The binder, a nanobody, covered a largely helical surface and the adjoining C-terminal tail of a glyoxalase from Flavobacteriales. All structures and outcomes here were predicted by computation, and none was measured.

Target sequence: MTNKERPKINVSNRREVHLELEMFQNKVLRPILKMQHDIILKTFHNHIEKSSIKWTKLNQIKKIKCINDELSKNLQIKHLIIGLIVGHLNDLELDQYLRNTKEYNKRIIQMTKQRIQSTINF

Starting nanobody: QVQLVESGGGLVQAGGSLTLSCVASGRTFSTINSGWFRQAPGKEREFVAAITAFDGSTNYADSVKGRFTISRDDAKNTVYLQMNSLKPEETAVYYCAAWVNGLGGYSDPLNDYWGQGTQVTVSS

Predicted complex (target, then binder):
Amino acid sequence: MTNKERPKINVSNRREVHLELEMFQNKVLRPILKMQHDIILKTFHNHIEKSSIKWTKLNQIKKIKCINDELSKNLQIKHLIIGLIVGHLNDLELDQYLRNTKEYNKRIIQMTKQRIQSTINF
Amino acid sequence: QVQLVESGGGLVQAGGSLTLSCVASGRTFSTINSGWFRQAPGKEREFVAAITAFDGSTNYADSVKGRFTISRDDAKNTVYLQMNSLKPEETAVYYCAAWVNGLGGYSDPLNDYWGQGTQVTVSS
């Protein structure tokens, strides 16, 4: 196979990078998060149960803050959640993910926060 | 495959009480929002009560507040609707529903589930 690839431009076009991230998020990551909804919730519930967090004593504002803080700051639950999503990537999707892991992980975590929050209030 | 099965409907005198049950299989009510809707003859289906997945927060239609109570037993994977002080105008088919995002109807298509319904008839 002799398809000559043009050299990748150094990321001087932020619009093209942003579009690639949005397409991967919406076409790859979001469907996987929807598929993994139950597993994500059960994993987070178990994390809270094993922690020192007094979940039942928190009002809704503090529960939202707890979800945000744990998924931003607790590396154990953060990496476990990321693994639940990344494990469903095919070879080509994984190659794309690995080229920008930091940004894709950030989007996985943000979408997970929103998904869990949808189960504590209306 | 997710199934929701209602039970507990029947005939009851006005002022009486009835408990509806909804058992889920395939998924757990601890991870998805659930609730009750009803449809009287010739009317659109209307919201009655809901309970959130994670922490069990509840919400009620104004017309049933103080008389109806929604609850959940995670060990039995069952959602209940306790209906007290029933009125004839509450005669309807009552449906159990489950969804992922938002209150009733605000969900992606993969997560909207409905039972077959159970008839509640409140006589004068």

Numbering is sequential along each chain, with no antibody scheme, and residues belong to the binder unless marked as the target's. Each mutant was built on the running best, initially the starting nanobody, and compared with it.

The first mutant combined p.Phe54Lys and p.Ser57Arg in CDR2. Phe54 had nestled among target Phe44, His45, Trp55, Ile116, Thr119 and Ile120, while Ser57 hydrogen-bonded to target Gln60. It ranked far worse and could not be placed reliably. Burying a charge in that mostly hydrophobic pocket was a likely cost.

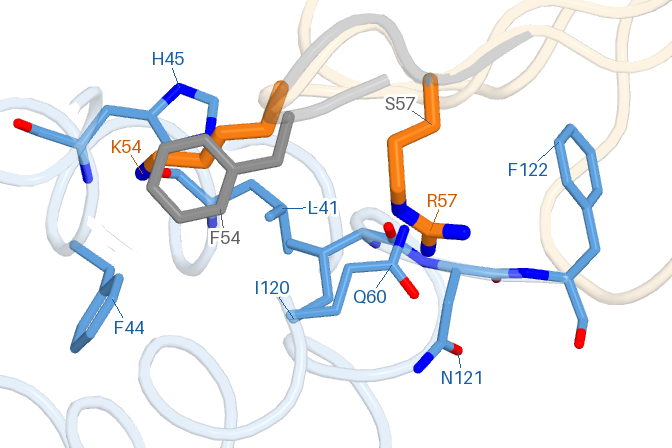
Changes p.Phe54Lys and p.Ser57Arg are overlaid on the earlier pose (old side chains gray, new orange) near target Phe44, His45 and Gln60 (blue). Throughout, dashed lines are the polar contacts of just the one model drawn; a bond that most other predictions lack is treated as absent in the text.

The changes p.Ile51Val and p.Thr52Gln also lay in CDR2. Ile51 had only grazed target Phe122, whereas Thr52 rested against target Ile120, Asn121 and Phe122. The pair ranked far worse, leaving the binding mode uncertain. Glutamine may have been too long to fit beside the tail.

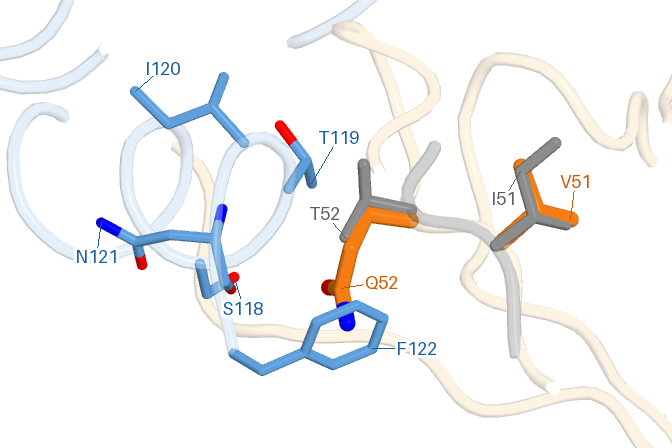
Changes p.Ile51Val and p.Thr52Gln are overlaid on the earlier pose beside target Ser118 through Phe122.

Next, p.Thr52Gln was paired with p.Leu103Pro, replacing a CDR3 leucine that, like Thr52, touched target Phe122. This too ranked far worse, without a dependable pose. Suspicion fell on the shared glutamine, although proline could also have distorted CDR3.

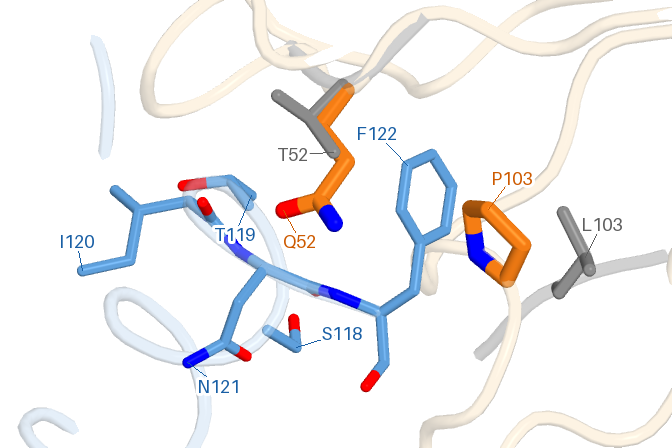
Changes p.Thr52Gln and p.Leu103Pro are superimposed on the earlier pose near target Asn121 and Phe122.

In p.Ser30Thr with p.Phe54Asn, a CDR1 serine that brushed target His45 changed along with the pocket phenylalanine. The mutant ranked far worse, and no trustworthy complex emerged. A small polar amide probably made a poor substitute for the hydrophobic ring.

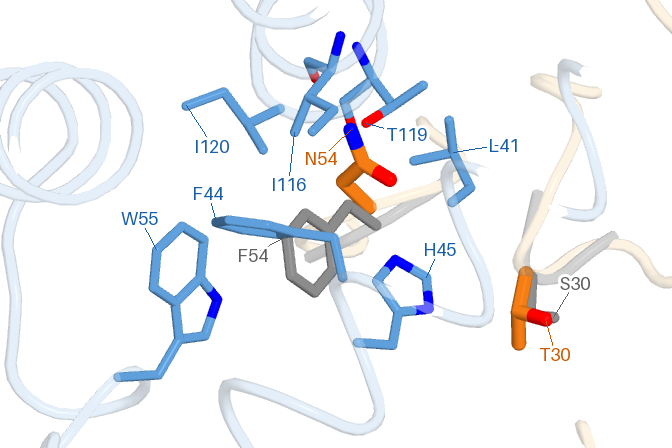
Changes p.Ser30Thr and p.Phe54Asn are overlaid on the earlier pose near target Phe44, His45 and Trp55.

Within CDR1, p.Ser30Met accompanied p.Thr31His. Ser30 was peripheral, but Thr31 had hydrogen-bonded to target His37 and Asp38 and leaned on target Leu41 and Lys42. The ranking was far worse and the pose unresolved. Histidine may have crowded a site that suited threonine.

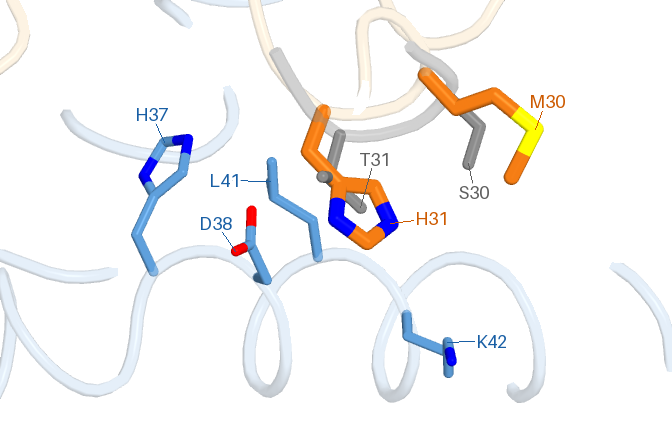
Changes p.Ser30Met and p.Thr31His appear with target His37, Asp38, Leu41 and Lys42.

Another mutant carried p.Asp55Glu and p.Ser57Asn. Asp55 had touched target Ile120 and formed a salt bridge with target Lys63, and Ser57 bonded to target Gln60. It ranked better and became the running best. Glu55 kept the bridge and added a hydrogen bond to target Trp55, while Asn57 bonded to the backbone of target Ile120. Elsewhere, Asp112 gained a salt bridge to target Lys34, and Phe54 traded target Phe44 and Trp55 for target Leu41. Longer polar side chains plausibly reached their partners more easily, though neither change was tested alone.

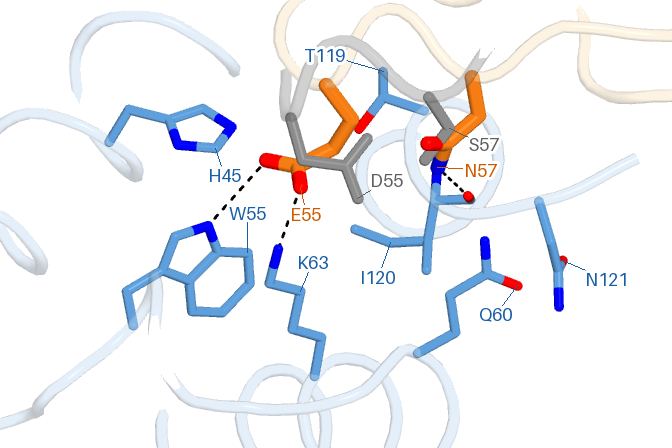
Changes p.Asp55Glu and p.Ser57Asn appear with target Trp55, Gln60, Lys63 and Ile120.

In CDR3, p.Gly104Arg and p.Gly105Val replaced glycines that had no lasting contact with the target. The result ranked far better, and both were carried forward. Arg104 lay along target Ser118, Asn121 and Phe122, hydrogen-bonding to the asparagine, while Val105 found no steady partner. Covering the tail probably helped, and removing glycines may also have stiffened the loop.

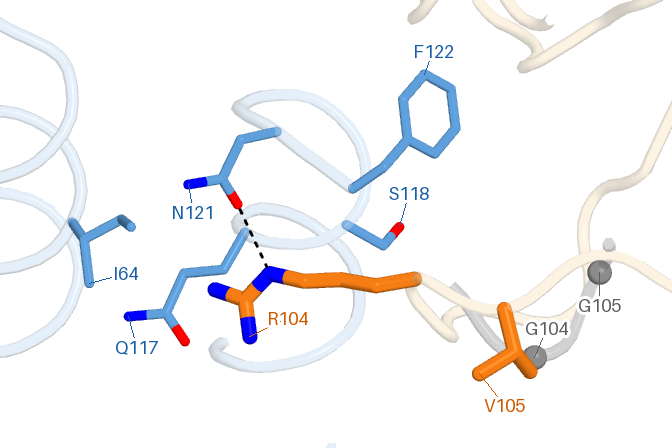
Changes p.Gly104Arg and p.Gly105Val appear near target Ser118, Asn121 and Phe122, with the old binder overlaid on the new pose.

The changes p.Ala53Thr and p.Trp99Met altered residues resting on target Thr119 and Phe122, respectively. Together they ranked far worse. Thr53 preserved its contact, but Met99 did not, and Arg104 left target Ser118. Lost aromatic packing was a plausible cause.

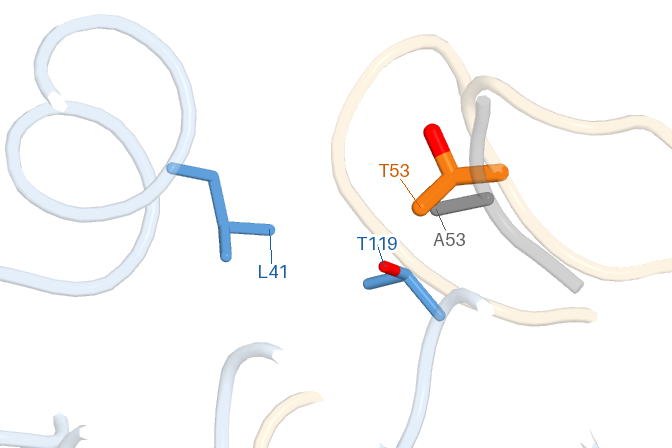
Change p.Ala53Thr is shown beside target Leu41 and Thr119.

Then came p.Glu55Thr and p.Asn57His, where Glu55 had bonded to target Trp55 and Lys63, and Asn57 to the backbone of target Ile120. This mutant ranked far worse and yielded no credible placement. Short, neutral threonine could not supply the salt bridge, which may have contributed.

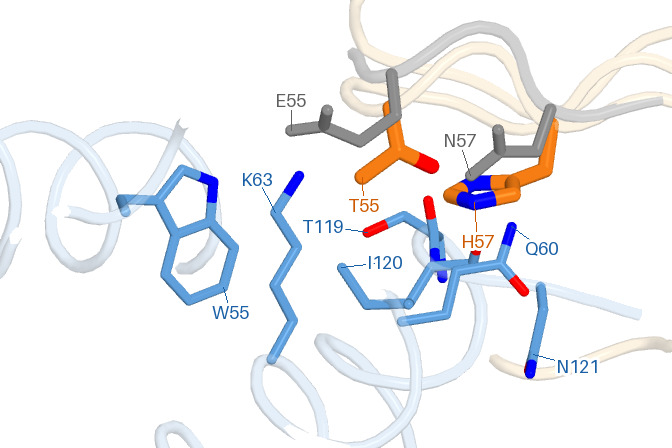
Changes p.Glu55Thr and p.Asn57His are overlaid on the earlier pose near target Trp55, Lys63 and Ile120.

With p.Val100Ala and p.Tyr106Asn, both changes fell in CDR3. Val100 had touched target Lys34 and His37 and bonded through its backbone to target Arg115, while Tyr106 lay against target Phe122. The design ranked far worse. The Ala100 backbone bonded to target Ser118 instead, Asn106 made no stable contact, and Arg104 lost its hold on the tail. The smaller side chains apparently let the loop rearrange.

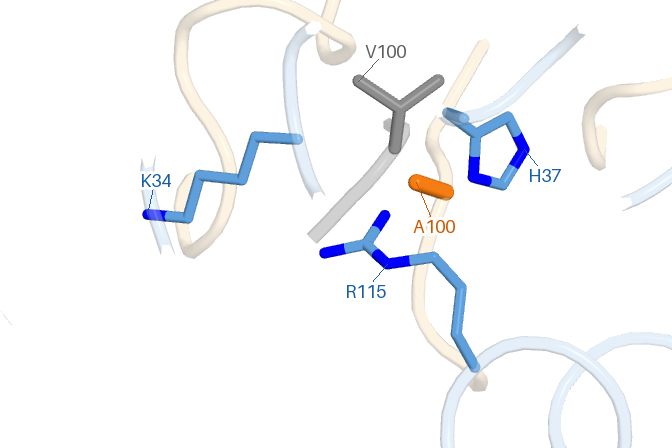
Change p.Val100Ala is shown with target Lys34, His37 and Arg115.

The same valine, beside target Lys34 and His37, changed in p.Val100Thr with p.Gly102Lys. Gly102 had skimmed target Gln114, Arg115 and Ser118. This combination ranked worse. Thr100 added a hydrogen bond to target Arg115 but left target Lys34. Lys102 reached target Gln117, Ser118 and Asn121 as Arg104 lost the latter two, suggesting competition for one patch.

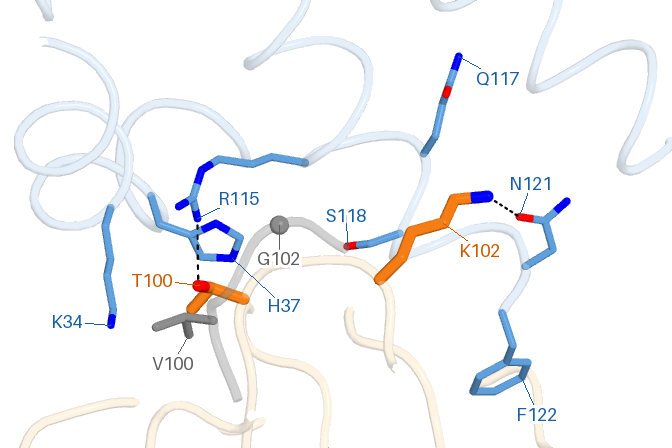
Changes p.Val100Thr and p.Gly102Lys appear with target His37, Arg115, Ser118 and Asn121.

Both p.Asn59Leu and p.Tyr106Phe replaced neighbors of target Phe122. A far worse ranking followed. Leu59 stayed against that ring but Phe106 did not, and hydrogen bonds vanished from Asn33 to target Ser118 and from Arg104 to target Asn121. The polar groups removed may have helped organize the loops.

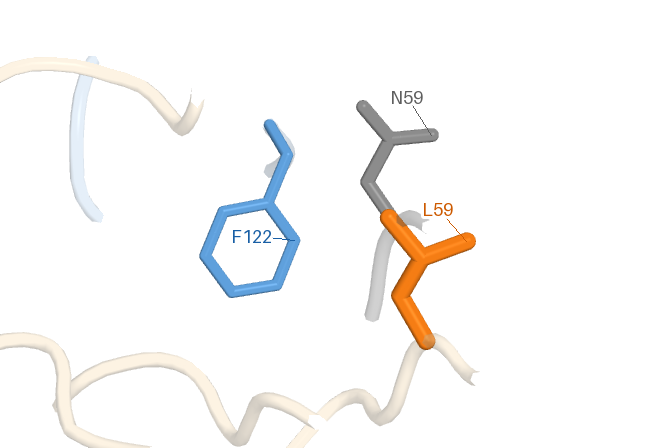
Change p.Asn59Leu is drawn beside target Phe122.

The next mutant joined p.Phe54Ile to p.Val100Arg. Phe54 had been contacting target Leu41 and His45, and Val100 target Lys34 and His37. It ranked better and took over as the running best. Ile54 kept both partners and added target Thr119, so an aliphatic group seemed sufficient there. Arg100 retained valine's contacts, perhaps through its hydrocarbon stem, despite bringing a like charge near target Lys34. Which change helped remained unclear.

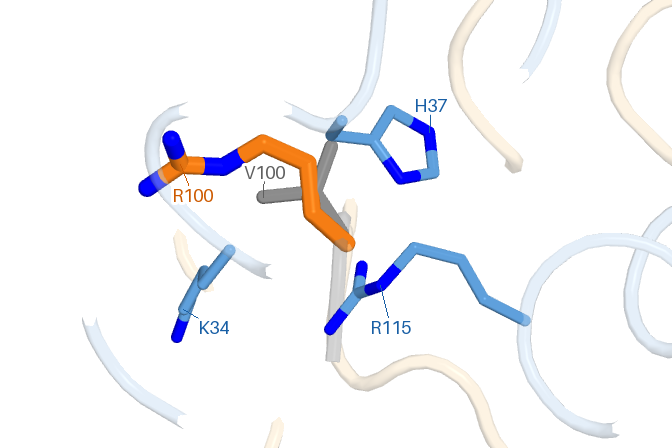
Change p.Val100Arg is shown with target Lys34, His37 and Arg115.

Two arginines changed in p.Arg27His and p.Arg104Lys. Arg27, in CDR1, had formed a salt bridge with target Asp38, and Arg104 spanned target Gln117, Ser118, Asn121 and Phe122. The mutant ranked far worse. His27 scarcely reached the aspartate, and Lys104 kept only target Phe122. Mostly neutral histidine and a simple amine probably could not match arginine's broad, charged head.

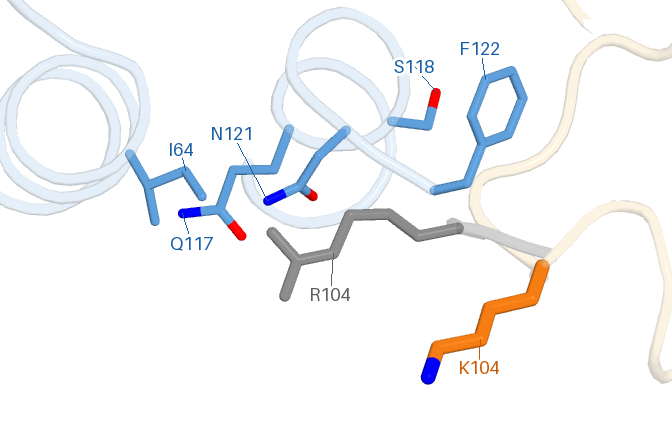
Change p.Arg104Lys appears with target Gln117, Ser118, Asn121 and Phe122.

The reversion p.Asn57Ser came with p.Tyr106Ser, at residues contacting target Ile120 and Phe122, respectively. These ranked worse. Ser57 kept the bond to the target backbone and regained target Gln60, whereas Ser106 and Trp99 both lost target Phe122. Thinner aromatic packing seemed the likelier cause.

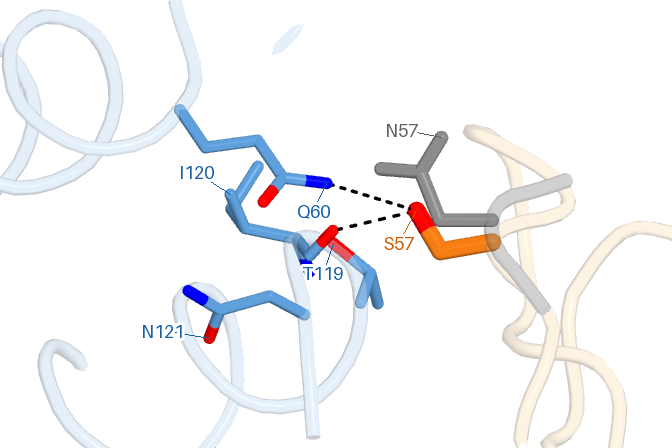
Change p.Asn57Ser is drawn near target Gln60 and Ile120.

In p.Thr52Asn with p.Arg104Lys, both old residues had touched target Asn121 and Phe122, and Thr52 also bonded to the backbone of target Thr119. The design ranked far worse, with no reliable docking geometry. Either change could have disturbed the fit around the tail.

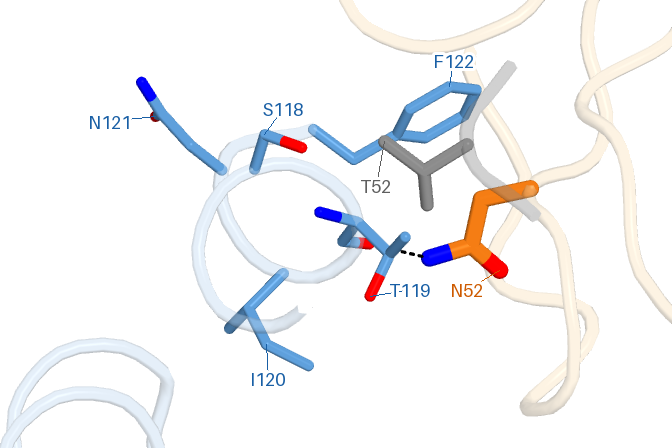
Change p.Thr52Asn appears beside target Thr119, Asn121 and Phe122.

For p.Ala53Gln and p.Asn57Glu, Ala53 had lightly touched target Leu41 and Thr119, and Asn57 bonded to the backbone of target Ile120. This pair ranked far worse, its placement uncertain. Crowding at 53 or a poorly accommodated charge at 57 might have been responsible.

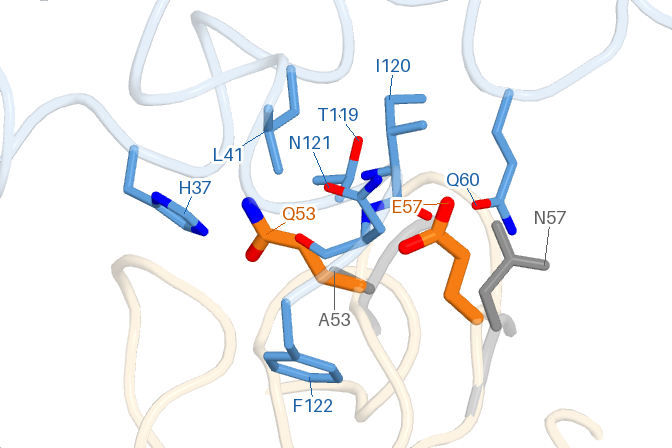
Changes p.Ala53Gln and p.Asn57Glu are overlaid on the earlier pose near target Leu41, Thr119 and Ile120.

The changes p.Ala50Pro and p.Ile54Gln replaced an alanine against target Phe122 and the isoleucine against target Leu41, His45 and Thr119. They ranked far worse and gave no convincing complex. A polar residue probably again suited the pocket poorly, though proline may also have strained the backbone.

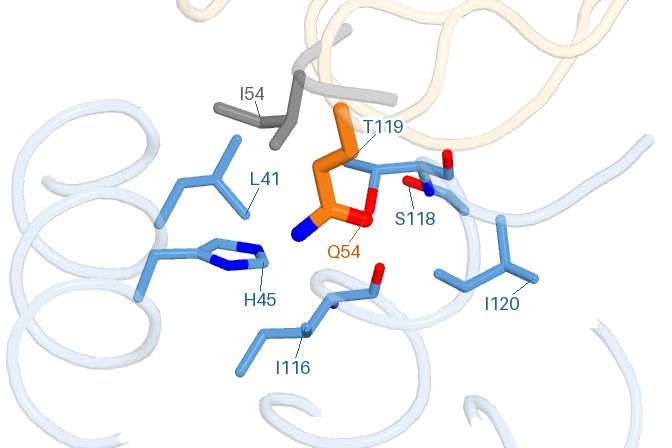
Change p.Ile54Gln is superimposed on the earlier pose near target Leu41, His45 and Thr119.

The overall best carried p.Phe54Ile, p.Asp55Glu, p.Ser57Asn, p.Val100Arg, p.Gly104Arg and p.Gly105Val. It ranked far better than the start, with a confidently predicted interface.

Final nanobody: QVQLVESGGGLVQAGGSLTLSCVASGRTFSTINSGWFRQAPGKEREFVAAITAIEGNTNYADSVKGRFTISRDDAKNTVYLQMNSLKPEETAVYYCAAWRNGLRVYSDPLNDYWGQGTQVTVSS

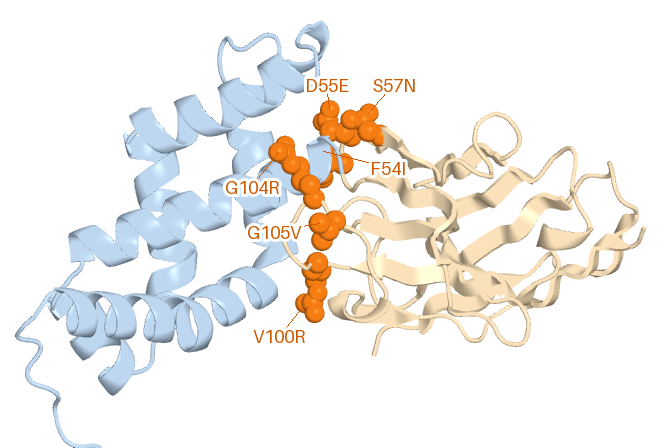
The whole final complex shows the target in pale blue, the binder in pale orange and the changed side chains as orange spheres.

Because changes came in pairs, preferences at single positions remained inferences. The predictions favored enclosing the target's tail, especially its Phe122, with compact Thr52, aromatic Trp99 and Tyr106, and Arg104 followed by valine. They favored a hydrophobic residue at 54, glutamate at 55 for target Trp55 and Lys63, and a small, neutral hydrogen-bonding residue at 57. Arg27 and Thr31 served target Asp38, while valine or arginine at 100 covered target Lys34 and His37. They disfavored mutants that put polar or charged groups at 54, enlarged 31, 52 or 53, replaced Trp99 or Tyr106, or substituted lysine for Arg104.